Mutating a minibinder against rifampin ADP-ribosyl transferase

This site on rifampin ADP-ribosyl transferase from Actinomycetes poses a mixed chemical problem. Its helices and loops place aromatic and aliphatic side chains beside acids and bases, and one small binder has to accommodate them all.

Target sequence: MADTPERFREHESGAYFHGTRADLRVGDFLTPGHRSNYRREHISNYVYVTKVLDGAVLAAEMAVGDGRPRVYIVEPQDDVHDDPNVTDKKFPGNPTRSYRSARPVRVVGEMTDWVGHSPEYLRQFRAGLEALRQRGEAVLYD

Starting minibinder, 87 residues: GDVLGFIIKQIKELKKYRKSKRFFSSIMFALYFLLENFDGSAEQLKQLRASLKRAIASFDENDEEEAKFLEELRELLRGIEDAIAEQ

Backbone model:
């Protein structure tokens, strides 16, 4: 079951995932307002979450900072909103099922049964994102 | 880096994972994320369309698992075709 992705919709559990390199514990809060390590001059006003496990895996692997990639199960305190960087642009709807919260989200668990990407894949993906950034495109999760 | 080249490479990788839902989903997530933010010319979008059609042809629609992947690939293709028509 954990190995079976369902189109870009998460499993019927309704879980939200957050990928990071931070070492968090159940009960901790992820709060908006931290400085993005990917874009040093950018302060994130949002906590980004996704219902697609593999999207959170990629976000954790792409994050800068110390520590291993981690994927947490999180519980928003209020409604989340579609991530405008990947919603209703070239594709209708929100196919990556990516959202953001202007309020803290609470860590309720950790997903450990996942397989990451090779360093070569991540290097190439990161280079692709940088090329999009130079054209004024969006950033990935922090 | 050449964003178009990387995207096409990811499309080509799809056939390696027609038996792995996890890795297929990972590539599809990356493709949607990159393509949503890719402001490509009509010529570049037509290259993407051609590459995606070749990937679709490599899947077996008579296989139950691959048929589900084909449904996702055809939705992606429709989005690319709509983007071409918007040019």
């Amino acid at each position: 079951m954990a190995d079976t992705p369902e189109r870009f919709r998460e499993h019927e559990s309704g879980a939200y995932f957050h990928g990071t390199r931070a070492d968090l514990r159940v009960g901790d809060f992820l709060t908006p307002g931290h400085r993005s390590n990917y874009r040093r001059e950018h302060i994130s006003n949002y906590v980004y979450v996704t219902k697609v496990l593999d999207g959170a895996v990629l976000a954790a692997e792409m994050a800068v900072g110390d520590g291993r990639p981690r994927v947490y199960i999180v519980e928003p305190q209020d409604d989340v909103h579609d991530d405008p960087n990947v919603t209703d642009k070239k594709f209708p709807g929100n196919p990556t099922r990516s959202y953001r919260s202007a309020r803290p989200v609470r860590v309720v668990g950790e997903m450990t049964d996942w397989v990451g990407h090779s360093p070569e894949y991540l290097r190439q993906f990161r280079a692709g994102l940088e090329a999009l950034r130079q054209r004024g495109e969006a950033v990935l999760y922090d | 880096g050449d964003v178009l080249g990387f995207i096409i490479k990811q499309i080509k990788e799809l056939k390696k994972y027609r038996k792995s839902k996890r890795f297929f989903s990972s590539i599809m997530f990356a493709l949607y994320f990159l393509l949503e933010n890719f402001d490509g010319s009509a010529e570049q979008l037509k290259q993407l369309r051609a590459s995606l059609k070749r990937a679709i042809a490599s899947f077996d629609e008579n296989d139950e698992e691959e048929a589900k992947f084909l449904e996702e690939l055809r939705e992606l293709l429709r989005g690319i075709e709509d983007a071409i028509a918007e040019q």

All structures and binding effects described here are computed predictions, not laboratory measurements. Each candidate is made from, and compared with, the best design so far, called the parent sequence. Mutations always refer to the binder.

1. D39K reverses the charge of a loop residue whose backbone hydrogen-bonds to target R135. The predicted effect on binding is neutral, and the parent sequence stays. K39 rests against target E137 and makes its backbone bond there, so one contact may simply replace another.

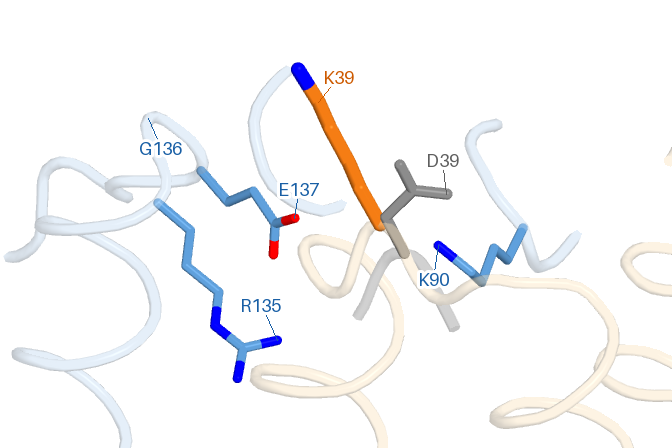
D39K near target R135 and E137, with the old side chain gray, the new one orange and target residues blue. In every panel, a dashed line is a polar contact in that particular model; the text counts only contacts that most of the models share.

2. F29Y and E36K both alter helix 2. F29 lies against target V52, G55 and T96, while E36 touches V86, K89 and F91 and hydrogen-bonds to the backbone of K90 and F91. Predicted affinity comes out far behind, and the pair is dropped. The complex cannot be placed reliably. A lysine beside target K89 and K90 could be repelled, but neither mutation is isolated.

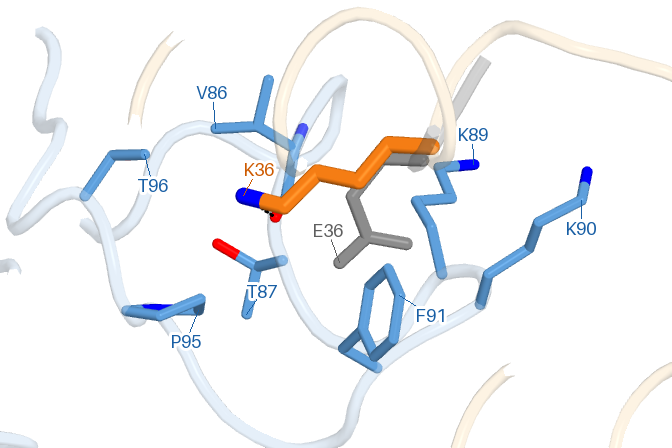
E36K with target V86, K89, K90 and F91.

3. E36W replaces the same backbone-bonding glutamate with a large aromatic residue. Modelled recognition of the target is poorer, so the parent sequence stays. W36 contacts target N85, V86 and K89 without those hydrogen bonds, and neighboring binder N37 and D39 lose theirs too. Bulk appears to be a poor substitute for polar pairing with this loop.

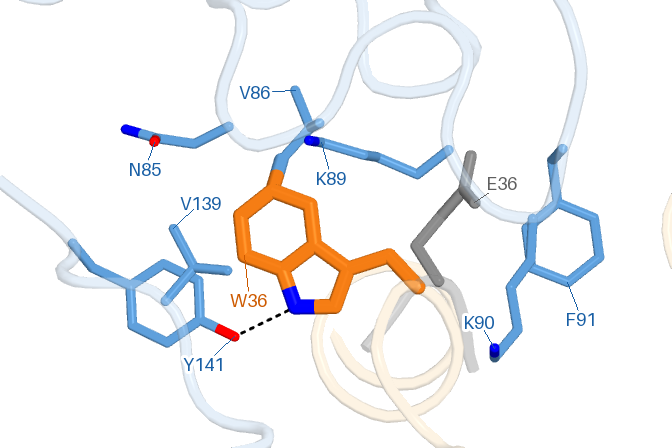
E36W with target N85, V86, K89 and F91.

4. L34F enlarges a helix 2 residue that touches target F125. The result is a gain in predicted binding, and this candidate becomes the parent sequence. F34 keeps F125 and reaches G128, L129 and L132 along the same target helix. A flat ring may suit the surface around F125 better than a branched chain.

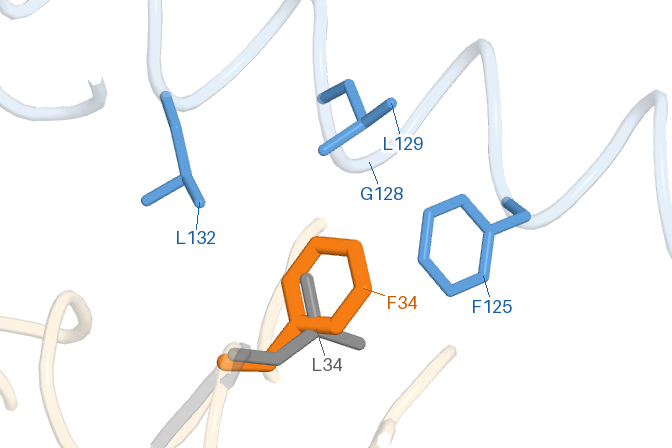
L34F with target F125, G128, L129 and L132.

5. F29I removes the ring that sits against target V52, G55, T96 and Y141. The change is predicted to be neutral for binding and is not kept. I29 settles against target D54 and L58 instead, and binder S25 gains a hydrogen bond to D54. A smaller hydrophobic residue apparently finds adequate alternative packing.

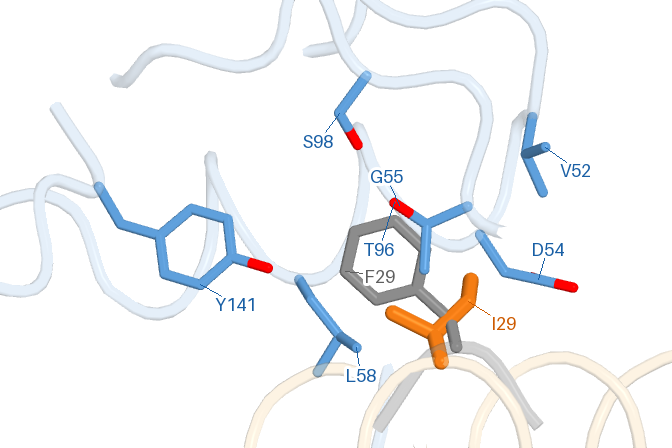
F29I with target V52, D54, G55, L58 and T96.

6. E36L removes the carboxylate from a residue that now contacts target V86, K89, K90 and F91 and hydrogen-bonds to the K90 backbone. In the model it is a heavy loser for binding, and it is discarded. L36 touches only V86 and F91. As with tryptophan, the likely cost is the missing side-chain bonding to the loop backbone.

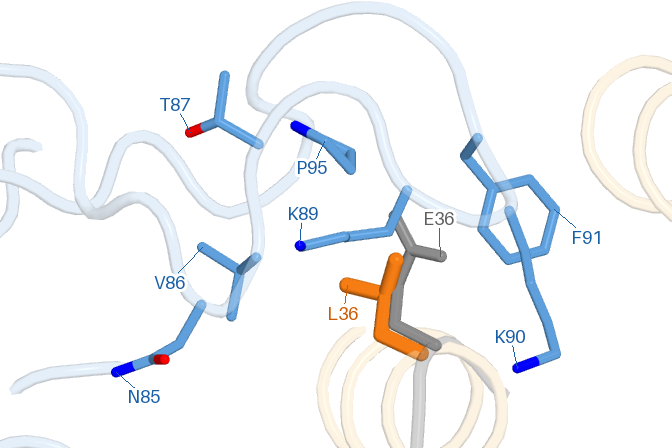
E36L with target V86, K89, K90 and F91.

7. R22L and F29E come together. R22, in helix 2, forms a salt bridge with target D54 and bonds to the V115 backbone, while F29 covers V52, G55, T96 and Y141. The predicted effect is strongly detrimental, and neither is kept. L22 merely touches V115, and E29 retains V52 and T96. The lost salt bridge or the acid in a largely nonpolar patch could each be responsible.

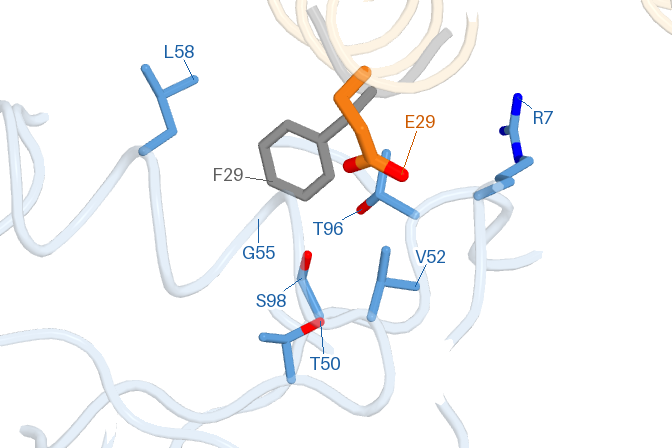
F29E with target V52, G55, L58 and T96.

8. F34H puts a smaller, polar ring where phenylalanine spans target F125, G128, L129 and L132. Computed affinity comes out ahead, making this the parent sequence. The binder shifts, and H34 lies against target Q124 and F125. Binder F29 gains L58 and F125, and binder R22 bonds to the D113 backbone. Since H34 itself covers less, the benefit may come from reseating the helix while keeping a ring beside F125.

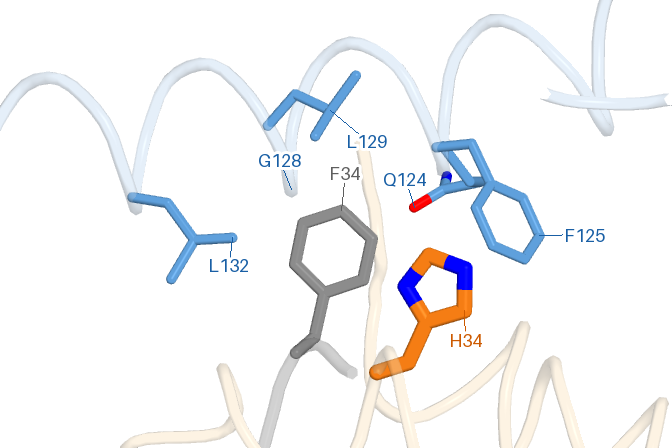
F34H with target Q124, F125, G128, L129 and L132.

9. A30V enlarges a small helix 2 residue facing target F125. Predicted recognition is much poorer, and the parent sequence stays. V30 still touches F125, but the binder moves, breaking its F29–F125, H34–Q124 and R22–D113 contacts with the target. The extra methyl groups probably crowd a close approach between helices.

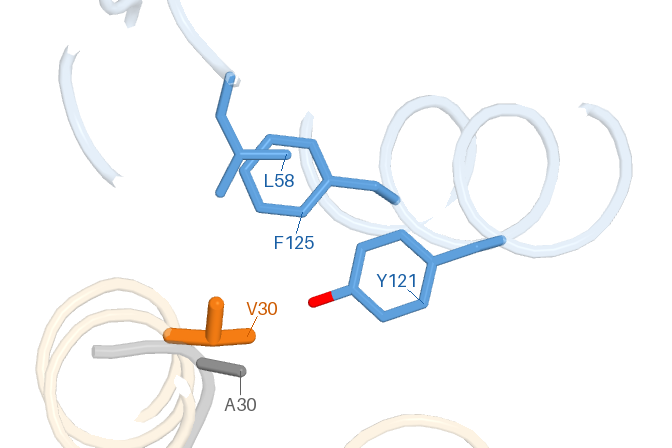
A30V with target L58, Y121 and F125.

10. K9L changes a helix 1 residue with no consistent target contact, and L35Q changes a helix 2 residue resting on target F91. The result is a large loss in predicted binding, and both are dropped. No dependable binding arrangement emerges. Weaker hydrophobic packing around F91 is plausible, although K9L may contribute.

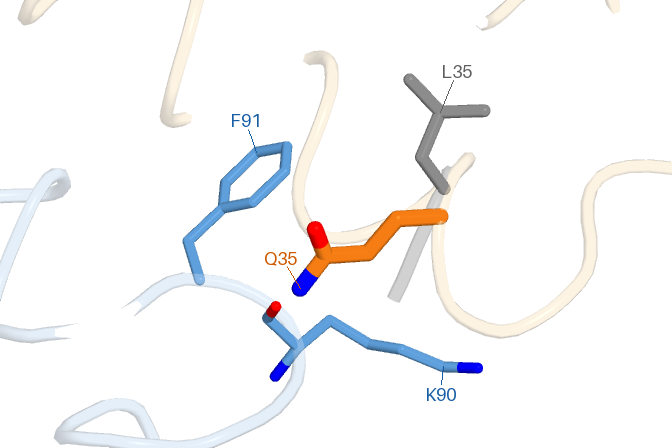
L35Q with target K90 and F91.

11. R22E reverses the charge of the arginine that hydrogen-bonds to the backbone of target D113. It is a major setback for modelled binding and is not kept. E22 finds no lasting partner. Glutamate cannot donate that hydrogen bond and is probably repelled by nearby target aspartates.

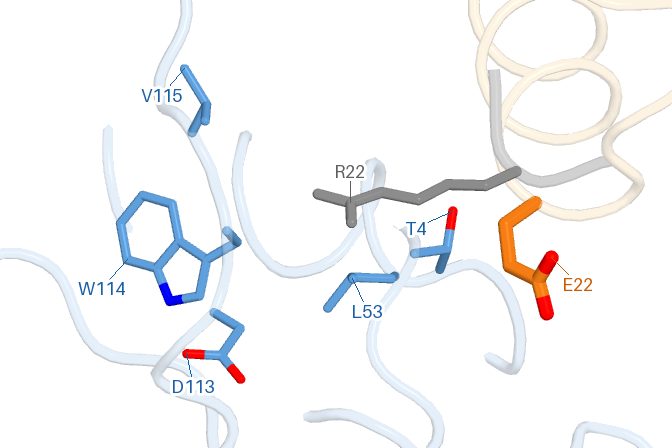
R22E with target D113, W114 and V115.

12. Q10E alters a helix 1 residue that grazes target Y121, and R22Y replaces the arginine bonded to target D113. The pair is predicted to be a clear and heavy loser, so the parent sequence stays. The binder shifts, with E10 still grazing Y121, while Y22 touches D54 and V115 and bonds to the V115 backbone. Losing the positive charge would fit the other position 22 results, but Q10E cannot be excluded.

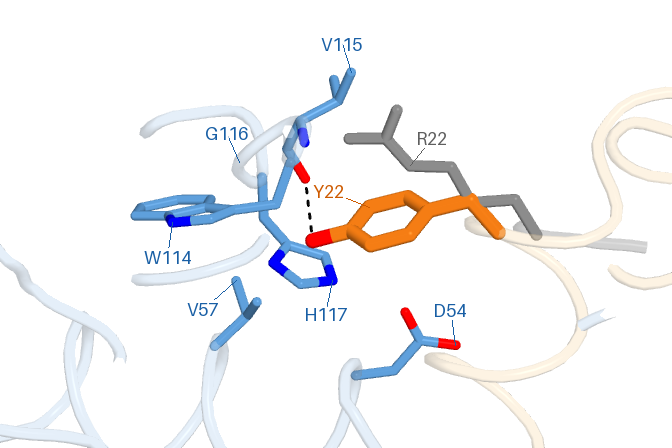
R22Y with target D54, W114 and V115, the old binder overlaid on the new pose.

13. Q10S shortens the glutamine at the edge of target Y121, and F29W enlarges the ring contacting target V52, G55, L58, T96, F125 and Y141. The computed effect on binding is strongly detrimental, and both are discarded. S10 has no stable contact. W29 bonds to the T96 backbone but loses F125, and the binder moves, breaking the R22 bond to target D113. The indole may be too large, though its effect is not separated from that of Q10S.

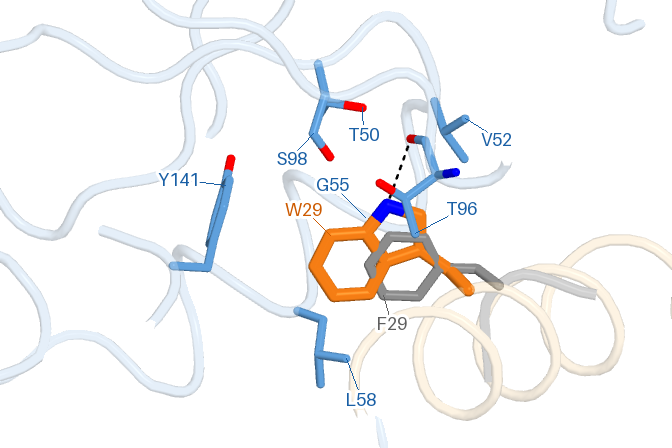
F29W with target V52, G55, L58, T96 and Y141.

14. E36Q converts the glutamate bonded to the backbone of target K90 and F91 into an amide, and A83Q lengthens a helix 4 residue with no regular target contact. Predicted affinity comes out ahead, and both enter the parent sequence. Q36 bonds to the backbone of target V86, K90 and F91, Q83 bonds to the K90 backbone, and binder D39 gains a salt bridge with K90. Amides both donate and accept hydrogen bonds, which may suit this loop, but the gain cannot be assigned to either mutation alone.

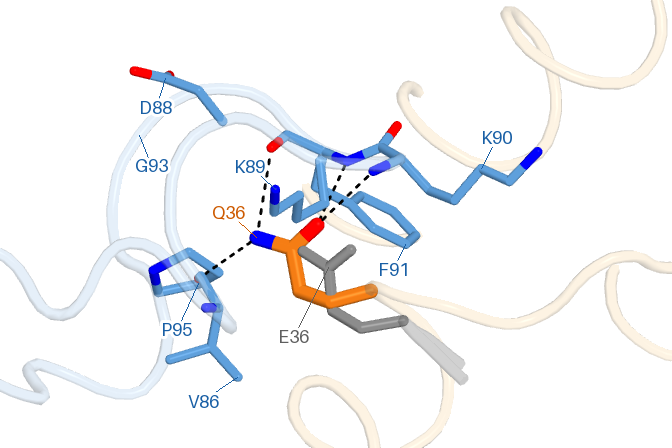
E36Q with target V86, K89, K90, F91 and P95.

15. Q83P replaces the glutamine that touches target K90 and bonds to its backbone. Modelled recognition is far poorer, so Q83 stays. P83 has no persistent target contact, and the salt bridge from binder D39 to K90 disappears. Proline may also distort helix 4, so the loss need not reflect the glutamine's contacts alone.

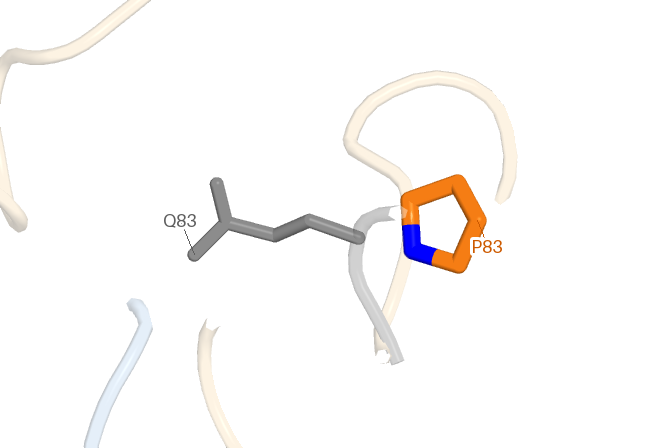
Q83P with the old binder overlaid on the new pose and no target residue close enough to draw.

16. S25E changes a helix 2 residue that brushes target V52, and D39K reverses the acid paired with target K90. Predicted binding is at parity with the parent sequence, which is retained. E25 forms a salt bridge with target R97, while K39 hardly reaches K90 and binder Q36 loses its bonds to that residue. The gains and losses may cancel.

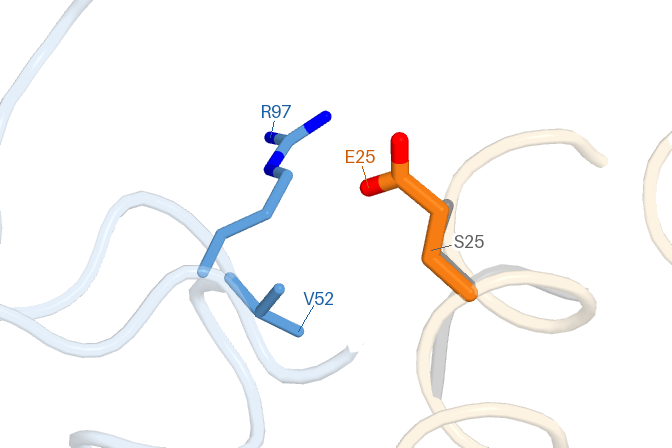
S25E with target V52 and R97.

17. G1D adds an acid at the binder's N-terminus, where the backbone hydrogen-bonds to target Q124. The change is neutral for computed binding and is not carried forward. D1 forms a salt bridge with target R135 instead, an exchange that probably counts for little at a flexible chain end.

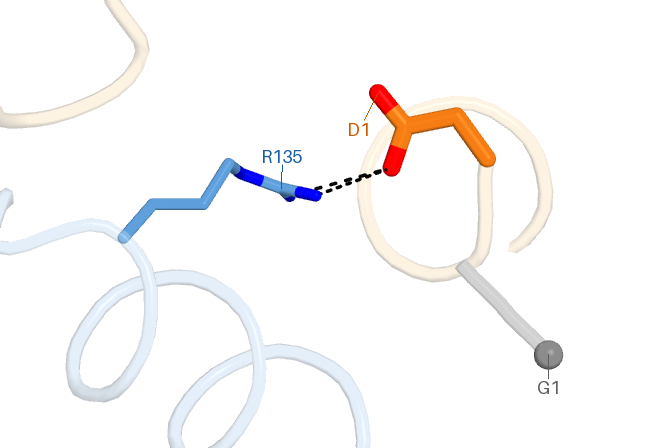
G1D with target R135, the old binder overlaid on the new pose.

The best design overall is candidate 14, which differs from the start by L34H, E36Q and A83Q. It is predicted to bind far better than the starting design, with a confidently modelled interface.

Final sequence: GDVLGFIIKQIKELKKYRKSKRFFSSIMFALYFHLQNFDGSAEQLKQLRASLKRAIASFDENDEEEAKFLEELRELLRGIEDQIAEQ

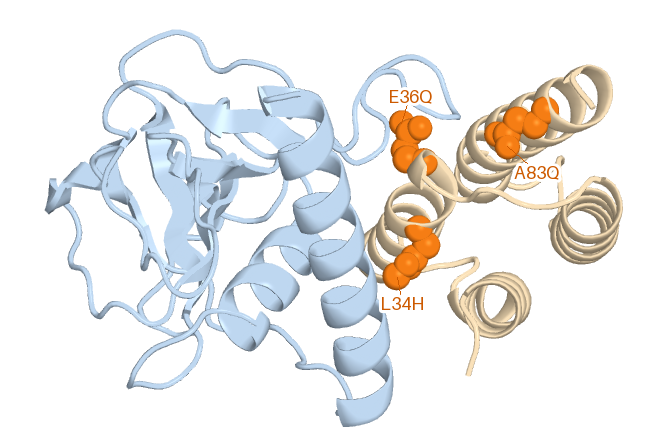
The final complex, with the target pale blue, the binder pale orange and side chains that differ from the start as orange spheres.

The predictions favor a binder whose helix 2 fits closely against target F125 and also pairs with the backbone of the V86–F91 loop. On the helical side, they favor a small alanine at binder position 30 and a ring at 34, with histidine ahead of phenylalanine. Position 29 accepts hydrophobic phenylalanine or isoleucine, and F33 lies against target L129 and L132.

At the loop, the predictions favor a side chain at binder position 36 that hydrogen-bonds to the backbone, with the best result from glutamines at both 36 and 83. Binder Y32, L35, L76 and I80 surround target F91. Arginine is favored at binder position 22, near target D113, whereas the charge changes tried at 1, 25 and 39 bring no net benefit.

The mutations predicted to be worth avoiding are valine at 30, leucine or tryptophan at 36, glutamate at 22 and proline at 83. Tyrosine, tryptophan or glutamate at 29, glutamine at 35 and lysine at 36 are suspect, but each fares badly only in a paired change and is never tested alone.